User: The target is an HPF/RaiA family ribosome-associated protein from a Planctomycetota bacterium.

Target sequence: MQENTMDIRIITRHLERTQELVDLATRRAGFAFARFDALVRGLEIRLDDTNGPRGGQGIACLARVHLANGGSMLVEASASSPEEGIARSISRLSGRVRRLATRRHEH

Starting nanobody, numbered sequentially: QVQLVESGGGLVQPGGRLRLSCAASGFTSSNVLMQWYRQSPGTERELVAAILLKYGETDYGDSVKGRFTISRDNAKTTVYLEMNSLKPEDTATYYCSAYINFRNYWGRGTQVTVSS

Predicted starting complex, target first:
């Protein structure tokens, strides 16, 4: 039985991959990309805790959206938590997808 | 096989109310974004409202905020659109959509006509 209907890959290094992180990414991706289903085919998020207890923006987040034309878009973000990293990365990808959709209409 | 069946459309006077229903089947996960779109002839489809089926978080198009409410009945896999203070510009075919694995699945639509 398939429990997850949205294909999002979450890969973690030096931090725990929790169901709460997967659920957060799923919610944000849905709101961000559903209206662009002609353009977006998938999402992959990589998280790495690079600083540990030092604080600051020690979470490195690398997010890639896969496009219908076979290409992809990649963003990087630094964050103080994995939740912030996911949110910032999806927001930036959403902005790029919106601009891509607008640019096609201008030309 | 995903199936979406809209109902509840009709003819209503300005200022009136309607409730649309979308009966959804063919998927086993509640981790789905359910949506209402509308389209008038000669225009692109416009997002009206969306709800994350699992968590109940909602979003609305600017033109309907404060007038329309999306809700769910997870036990029956039904999504509703409560439409209040209807205006002639709300006249459109309303479509239910399920967003699953980065793809939208569409119902056949139900007509809403707001006319005096």
């Amino acid at each position: 039985m398939q429990e997850n209907t949205m294909d999002i890959r979450i890969i973690t290094r030096h931090l725990e991959r929790t169901q709460e992180l997967v659920d957060l990414a799923t919610r944000r991706a849905g709101f961000a990309f559903a209206r662009f289903d002609a353009l977006v085919r998938g999402l992959e998020i990589r998280l790495d805790d690079t600083n540990g207890p030092r604080g600051g923006q020690g979470i490195a987040c690398l997010a890639r959206v896969h496009l219908a034309n076979g290409g992809s878009m990649l963003v990087e973000a630094s964050a103080s938590s994995p939740e912030e990293g996911i949110a910032r990365s999806i927001s930036r990808l959403s902005g790029r997808v919106r601009r891509l959709a607008t640019r096609r209409h201008e030309h | 096989q995903v199936q979406l069946v809209e109902s509840g459309g009709g003819l209503v006077q300005p200022g009136g109310r309607l409730r649309l229903s979308c009966a959804a089947s063919g998927f086993t996960s509640s981790n789905v974004l359910m949506q209402w779109y509308r389209q008038s002839p000669g225009t692109e489809r416009e997002l009206v409202a969306a709800i994350l089926l699992k968590y109940g978080e909602t979003d609305y198009g600017d033109s309907v905020k404060g007038r329309f409410t999306i809700s769910r009945d997870n036990a029956k896999t039904t999504v509703y659109l409560e439409m209040n203070s209807l205006k002639p510009e709300d006249t459109a075919t309303y479509y239910c959509s399920a967003y699953i694995n980065f793809r939208n699945y569409w119902g056949r639509g139900t007509q809403v006509t707001v006319s005096s």

Expert: Every structure and every effect on binding described here comes from computation, not experiment.

User: Binder Ile100, in CDR3, grazes target Thr5. After Ile100Tyr, does the binder attach better?

Expert: No, it is predicted to attach far less well, so the starting design remains the current lead. No reliable pose emerges; the ring may be too bulky here.

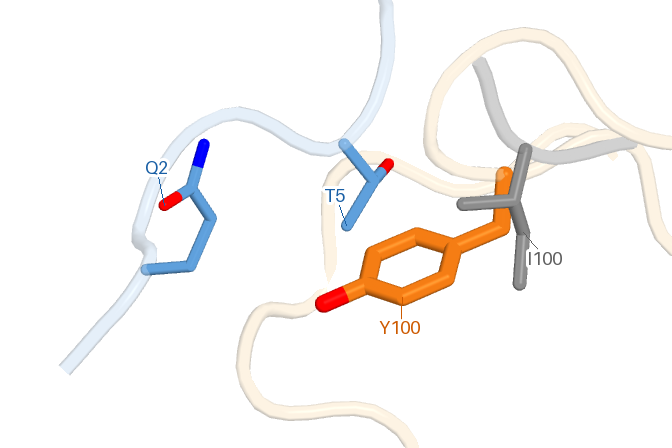
Ile100Tyr overlaid on the earlier pose near target Gln2 and Thr5, with the old side chain gray, the new orange and target residues blue. Here and below, any dashes link polar atoms that lie close in one sampled model; the text counts only contacts that most of the models share.

User: Binder Thr28 in CDR1 has no steady contact, while Lys54 in CDR2 forms a salt bridge with target Asp23. Is the Thr28Ser, Lys54Arg variant a stronger binder?

Expert: Yes, it is predicted to be stronger and becomes the current lead. Ser28 stays uninvolved, Arg54 only brushes target Gln19 and Asp23, and binder Phe102 leaves target Met6. These contacts don't explain the gain.

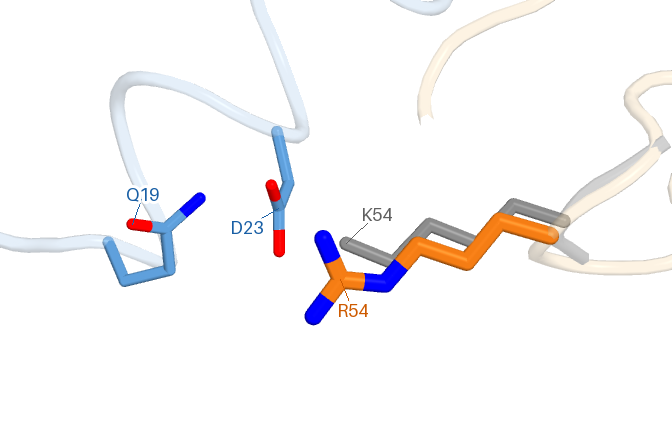
Lys54Arg beside target Gln19 and Asp23.

User: Binder Gln35 grazes target Ala34, Glu57 pairs with target Arg27 and touches Phe31, and Asn104 hydrogen-bonds to target Ala34 and Asp37. How does Gln35Tyr, Glu57Asp, Asn104Tyr fare?

Expert: It fares better in the prediction, and all three edits enter the current lead. The pose shifts. Tyr35 hydrogen-bonds to the target's Gly30 backbone, while Asp57 keeps only Phe31. Tyr104 pairs backbones with target Asn4 and lies against Thr5, Met6 and Asp37. Binder framework residues Tyr37 and Arg45 also engage Asp37. Gripping both helix and strand may outweigh the lost contacts.

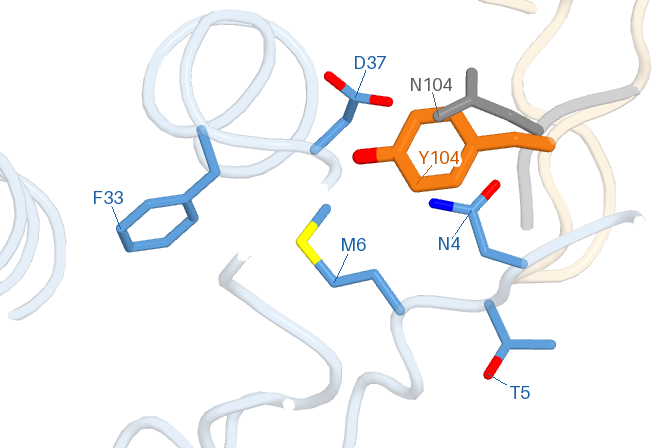
Asn104Tyr near target Asn4, Thr5, Met6, Phe33 and Asp37, with the old binder overlaid on the new pose.

User: Binder Ala50 and Leu52 rest on target Phe31, Leu52 also meets Arg27, and Tyr104 lines the target's strand. After Ala50Gln, Leu52Gly and Tyr104Phe, is attachment better?

Expert: No, predicted attachment is far poorer, and the current lead stays. The variant has no dependable pose. Glycine may strip the cover from Phe31, or glutamine may crowd it, but neither is tested alone.

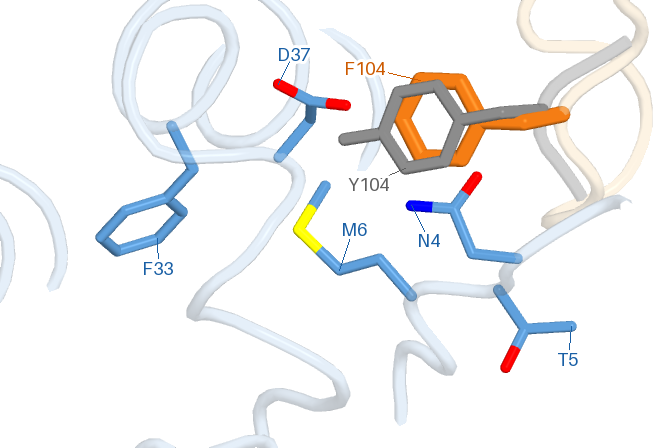
Tyr104Phe overlaid on the earlier pose near target Asn4, Thr5, Met6, Phe33 and Asp37.

User: Binder Tyr99 hydrogen-bonds to the target's Met6 backbone and touches Thr26. Is a variant combining Tyr99Leu with Leu52Ile and Tyr104Gln, at the sites just described, stronger?

Expert: No, it is predicted to be much weaker and is dropped. In a shifted pose, Ile52 keeps target Arg27 and Phe31, but Leu99 holds only Thr26 and Gln104 merely skims Glu3 to Thr5. Binder Phe102 also loses its backbone bond to Met6, suggesting that CDR3 has released the strand.

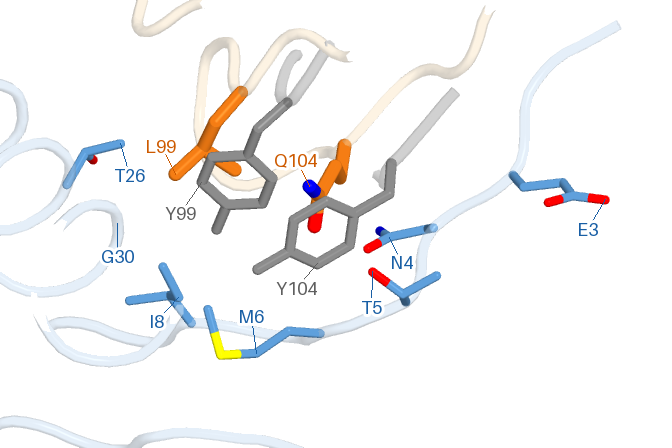
Tyr104Gln and Tyr99Leu with target Glu3 to Met6, Ile8, Thr26 and Gly30.

User: Binder Tyr55 now has no steady contact, and Tyr105 grazes target Glu3. How does Tyr55Ile, Tyr105Lys compare with the current lead?

Expert: It fares far worse in the prediction and is set aside. No credible pose is found, which such sparse contacts don't explain. The tyrosines might support the binder's own loops.

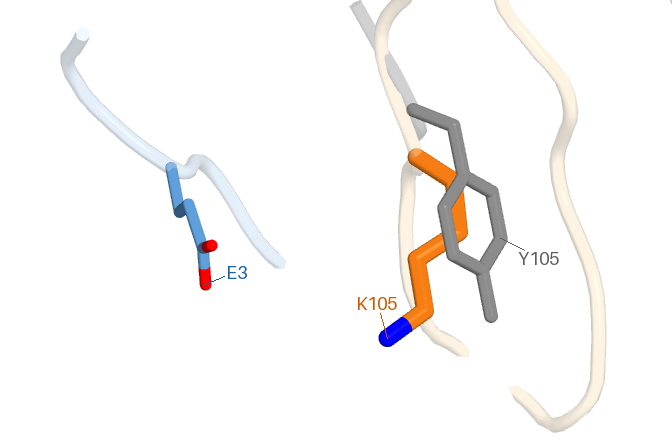
Tyr105Lys near target Glu3.

User: Binder Leu52 lies against target Arg27 and Phe31. Does Leu52Pro alone improve attachment?

Expert: No, it is predicted to attach far less well, so leucine stays. The pose becomes uncertain. Proline restricts the backbone and lacks an amide hydrogen, so it probably distorts CDR2 while covering less of the helix.

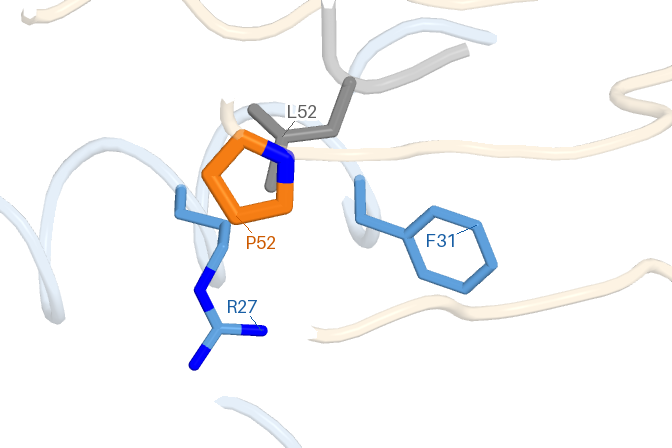
Leu52Pro beside target Arg27 and Phe31.

User: Binder Arg103 touches target Thr5, Tyr104 pairs with Asn4, and Tyr105 skims Glu3. Is the Arg103Tyr, Tyr104Ser, Tyr105Phe variant stronger?

Expert: No, it is computed to be far weaker and is discarded. It has no trustworthy pose. Serine cannot replace the ring's packing surface, though any of these edits could unsettle CDR3.

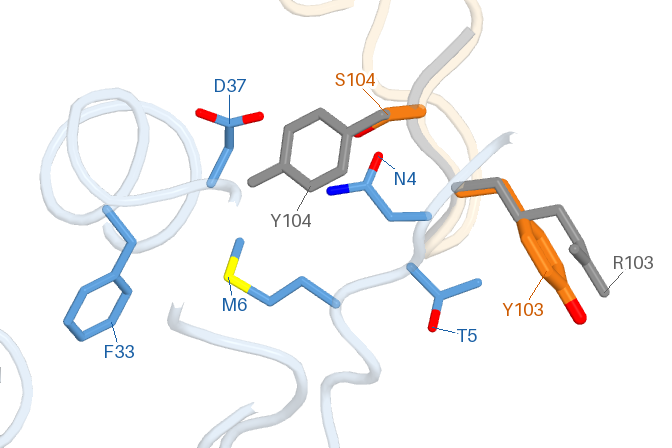
Tyr104Ser and Arg103Tyr overlaid on the earlier pose near target Asn4, Thr5, Met6, Phe33 and Asp37.

User: Binder Tyr35 bonds to target Gly30, Ala50 touches Phe31, and Tyr104 pairs with Asn4. How does Tyr35Val, Ala50Leu, Tyr104Gln fare?

Expert: Far worse, by prediction, leaving the current lead unchanged. The pose moves: Val35 has no steady partner, Leu50 still meets target Phe31, and Gln104 bonds to the Met6 backbone. Binder Phe102 gains target Ile10 and Val22, but this apparently cannot offset the losses around Gly30 and Ala34.

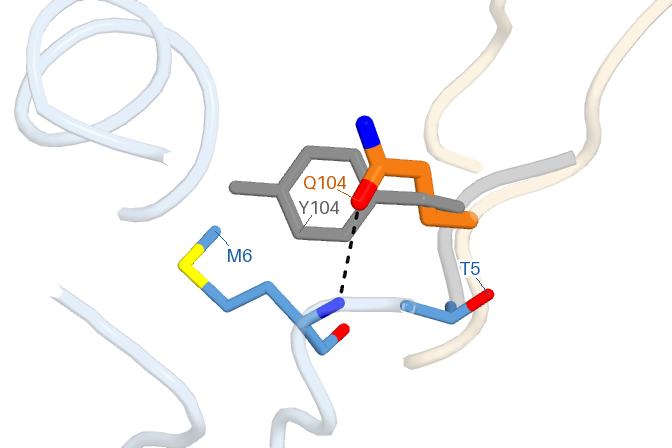
Tyr104Gln near target Thr5 and Met6, with the old binder overlaid on the new pose.

User: Binder Leu52 packs against target Arg27 and Phe31. After Leu52Tyr, does the binder attach better?

Expert: Yes, it is predicted to attach far better, and this becomes the current lead. Tyr52 keeps both partners, while binder Asn31 and Leu33 gain target Thr26, and Tyr35 settles against Gly30. A broad ring suits both arginine's flat charged group and phenylalanine, and probably seats the neighboring loop more snugly on the helix.

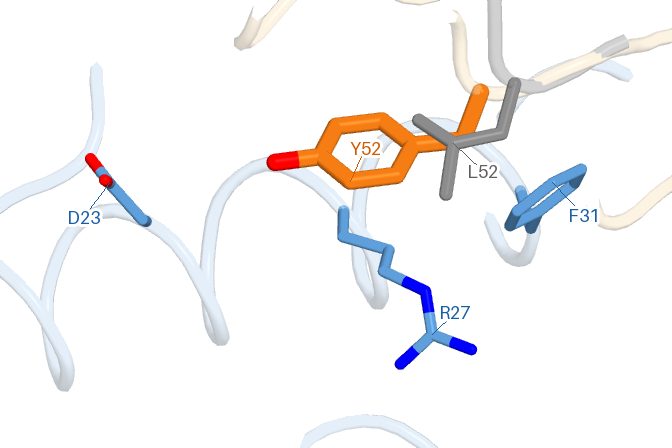
Leu52Tyr with target Asp23, Arg27 and Phe31.

User: Binder Tyr35 hydrogen-bonds to the target's Gly30 backbone and covers Gly30 and Ala34. Is Tyr35Asn stronger?

Expert: No, it is predicted to be weaker, so tyrosine stays. Asn35 only grazes Ala34, and binder Asn31 and Leu33 lose target Thr26. Glycine leaves the helix backbone exposed, and asparagine is probably too short to reach it.

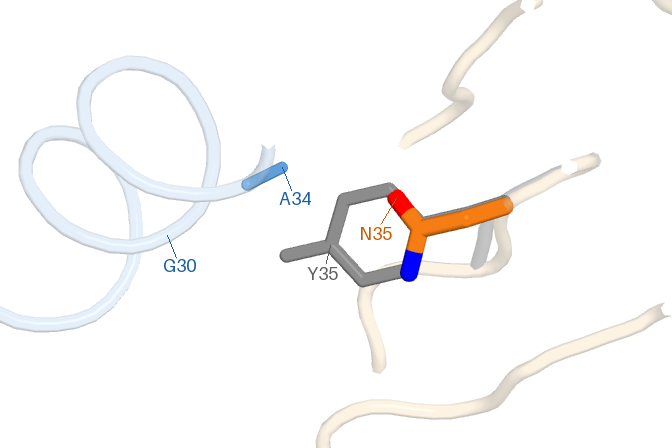
Tyr35Asn beside target Gly30 and Ala34.

User: In the current lead, binder Arg54 forms a salt bridge with target Asp23. How does Arg54Lys fare?

Expert: About equally in the prediction, and Arg54 is retained. Lys54 makes no steady contact, which suggests that this salt bridge contributes little.

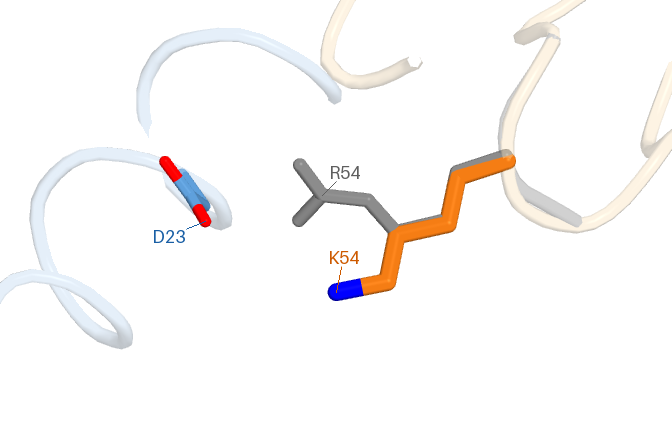
Arg54Lys near target Asp23.

User: Binder Leu33 touches target Thr26, Gly30 and Phe31, Ala50 touches Phe31, and Arg103 pairs with Glu3 and meets Thr5. Is attachment better after Leu33Tyr, Ala50Leu and Arg103Ser?

Expert: No, it is predicted to be far poorer, and the current lead holds. No convincing pose forms. Two larger side chains may overfill the space around Phe31, while serine gives up the charge that complements Glu3.

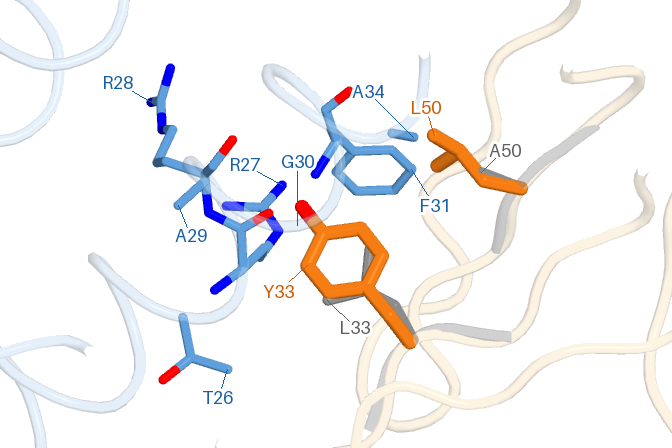
Leu33Tyr and Ala50Leu overlaid on the earlier pose near target Thr26 to Phe31 and Ala34.

User: Binder Tyr35 holds target Gly30, and Tyr104 pairs with Asn4. Is Tyr35Gln, Tyr104Asn, restoring both starting residues, stronger?

Expert: No, predicted binding is weaker, so both tyrosines stay. The pose shifts, Gln35 just brushes target Ala34, and Asn104 returns to Ala34 and Asp37. Binder Tyr52 gains backbone bonds to the helix, but Asn31 loses target Asp23 and Thr26. The new hydrogen bonds seem not to replace the rings' packing and the strand pairing.

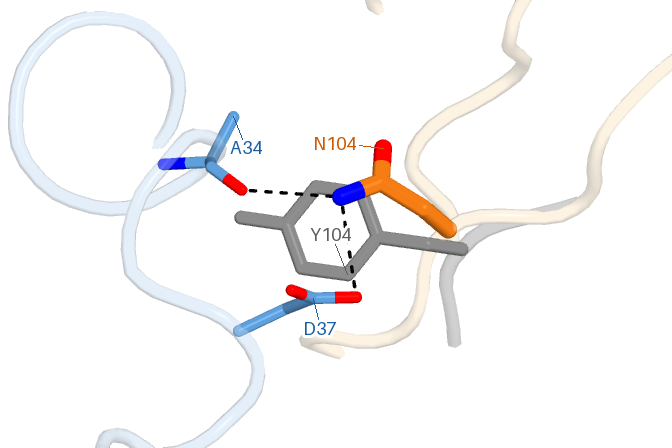
Tyr104Asn near target Ala34 and Asp37, with the old binder overlaid on the new pose.

User: Binder Tyr55 now rests on target Arg27, while Tyr99 bonds to the Met6 backbone and touches Met6, Ile8 and Thr26. How does Tyr55Asp, Tyr99Met fare?

Expert: It fares far worse in the prediction and is not kept. Asp55 forms a salt bridge with target Arg27, but Met99 touches only Thr26 and Gly30. Like leucine earlier, methionine has no hydroxyl to offer the strand, a plausible cause, although neither edit is isolated.

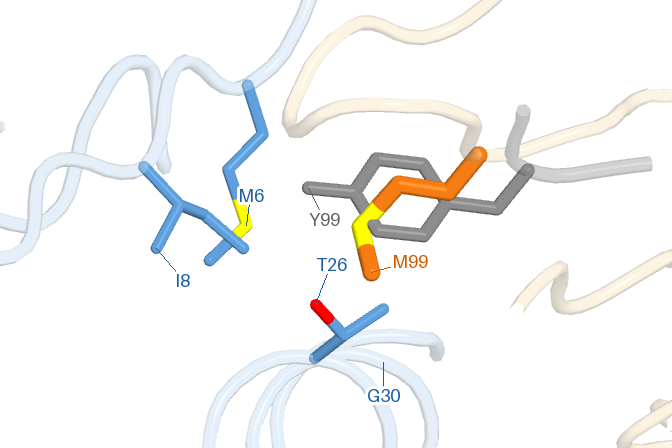
Tyr99Met with target Met6, Ile8, Thr26 and Gly30.

User: Binder Asn31 bonds to target Asp23 and touches Thr26, Tyr35 holds Gly30, and Tyr104 pairs with Asn4. Do Asn31Lys, Tyr35Arg and Tyr104Phe improve attachment?

Expert: No, modelled attachment is far poorer, and the current lead stands. Lys31 forms a salt bridge with target Asp23 as binder Arg54 loses its own, and Arg35 barely reaches Ala34. Phe104 preserves the strand contacts, so a looser hold on the helix is the likelier cause.

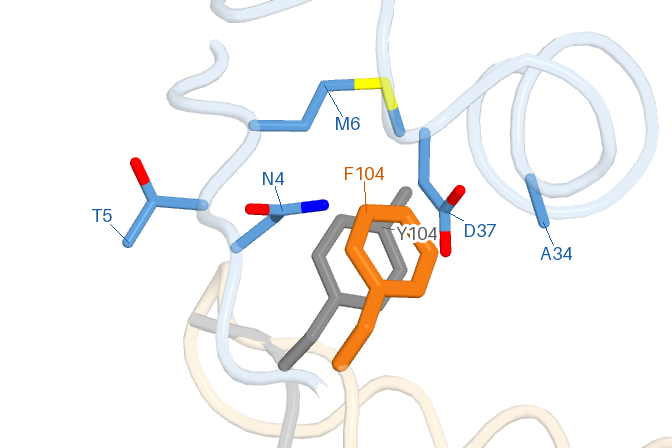
Tyr104Phe with target Asn4, Thr5, Met6, Ala34 and Asp37.

User: Binder Arg54 pairs with target Asp23, while Phe102 shares a backbone bond with Met6 and packs against Asp7 and Ile8. Is Arg54Glu, Phe102Glu stronger?

Expert: No, it is predicted to be far weaker and is dropped. Glu54 has no steady partner, and Glu102 sits near target Asp7 without its old backbone bond. Charge repulsion and lost hydrophobic packing probably both count.

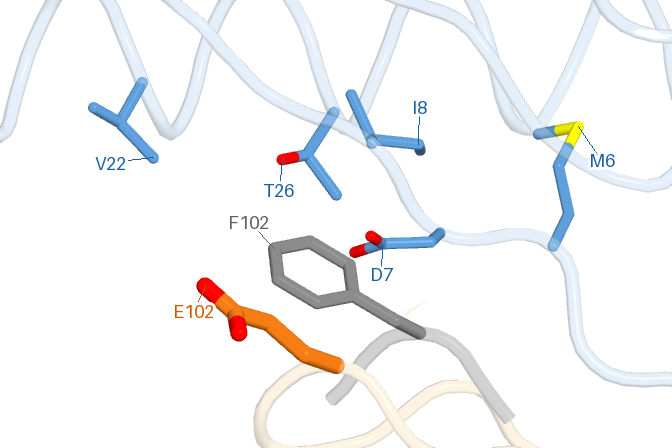
Phe102Glu with target Met6, Asp7, Ile8, Val22 and Thr26.

User: Which design is best overall, and what does this target want?

Expert: The Leu52Tyr variant, which also carries Thr28Ser, Gln35Tyr, Lys54Arg, Glu57Asp and Asn104Tyr. It is predicted to bind far better than the start, with a confidently modelled interface.

Final sequence: QVQLVESGGGLVQPGGRLRLSCAASGFSSSNVLMYWYRQSPGTERELVAAIYLRYGDTDYGDSVKGRFTISRDNAKTTVYLEMNSLKPEDTATYYCSAYINFRYYWGRGTQVTVSS

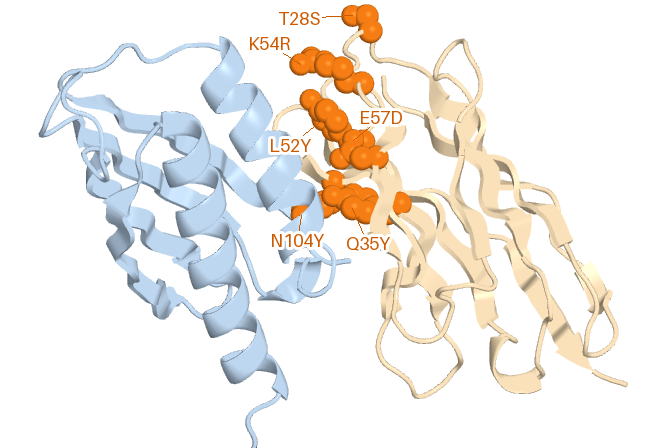
The whole final complex, target pale blue and binder pale orange, with side chains that differ from the start as orange spheres.

The predictions favor a binder that grips both the target's helix from Asp23 to Phe31 and its strand from Asn4 to Ile8. On the helix, they favor tyrosine at binder position 52, against target Arg27 and Phe31, and at 35, reaching the Gly30 backbone. Single edits support both choices. Binder Leu33 and the small Ala50 complete the packing around Phe31.

Along the strand, they favor binder Tyr99, whose hydroxyl can reach the target's backbone, and aromatic residues at 102 and 104, where the two backbones pair. That evidence comes from combined edits and is less certain. Binder Arg45 and Arg103 complement target Asp37 and Glu3, while arginine and lysine do about equally well at 54.

The predictions disfavor proline at binder position 52, tyrosine at 100 and a short polar residue at 35. More tentatively, they argue against extra bulk at 33 and 50, acidic residues facing target Asp7 or Asp23, and trading aromatic packing for new salt bridges.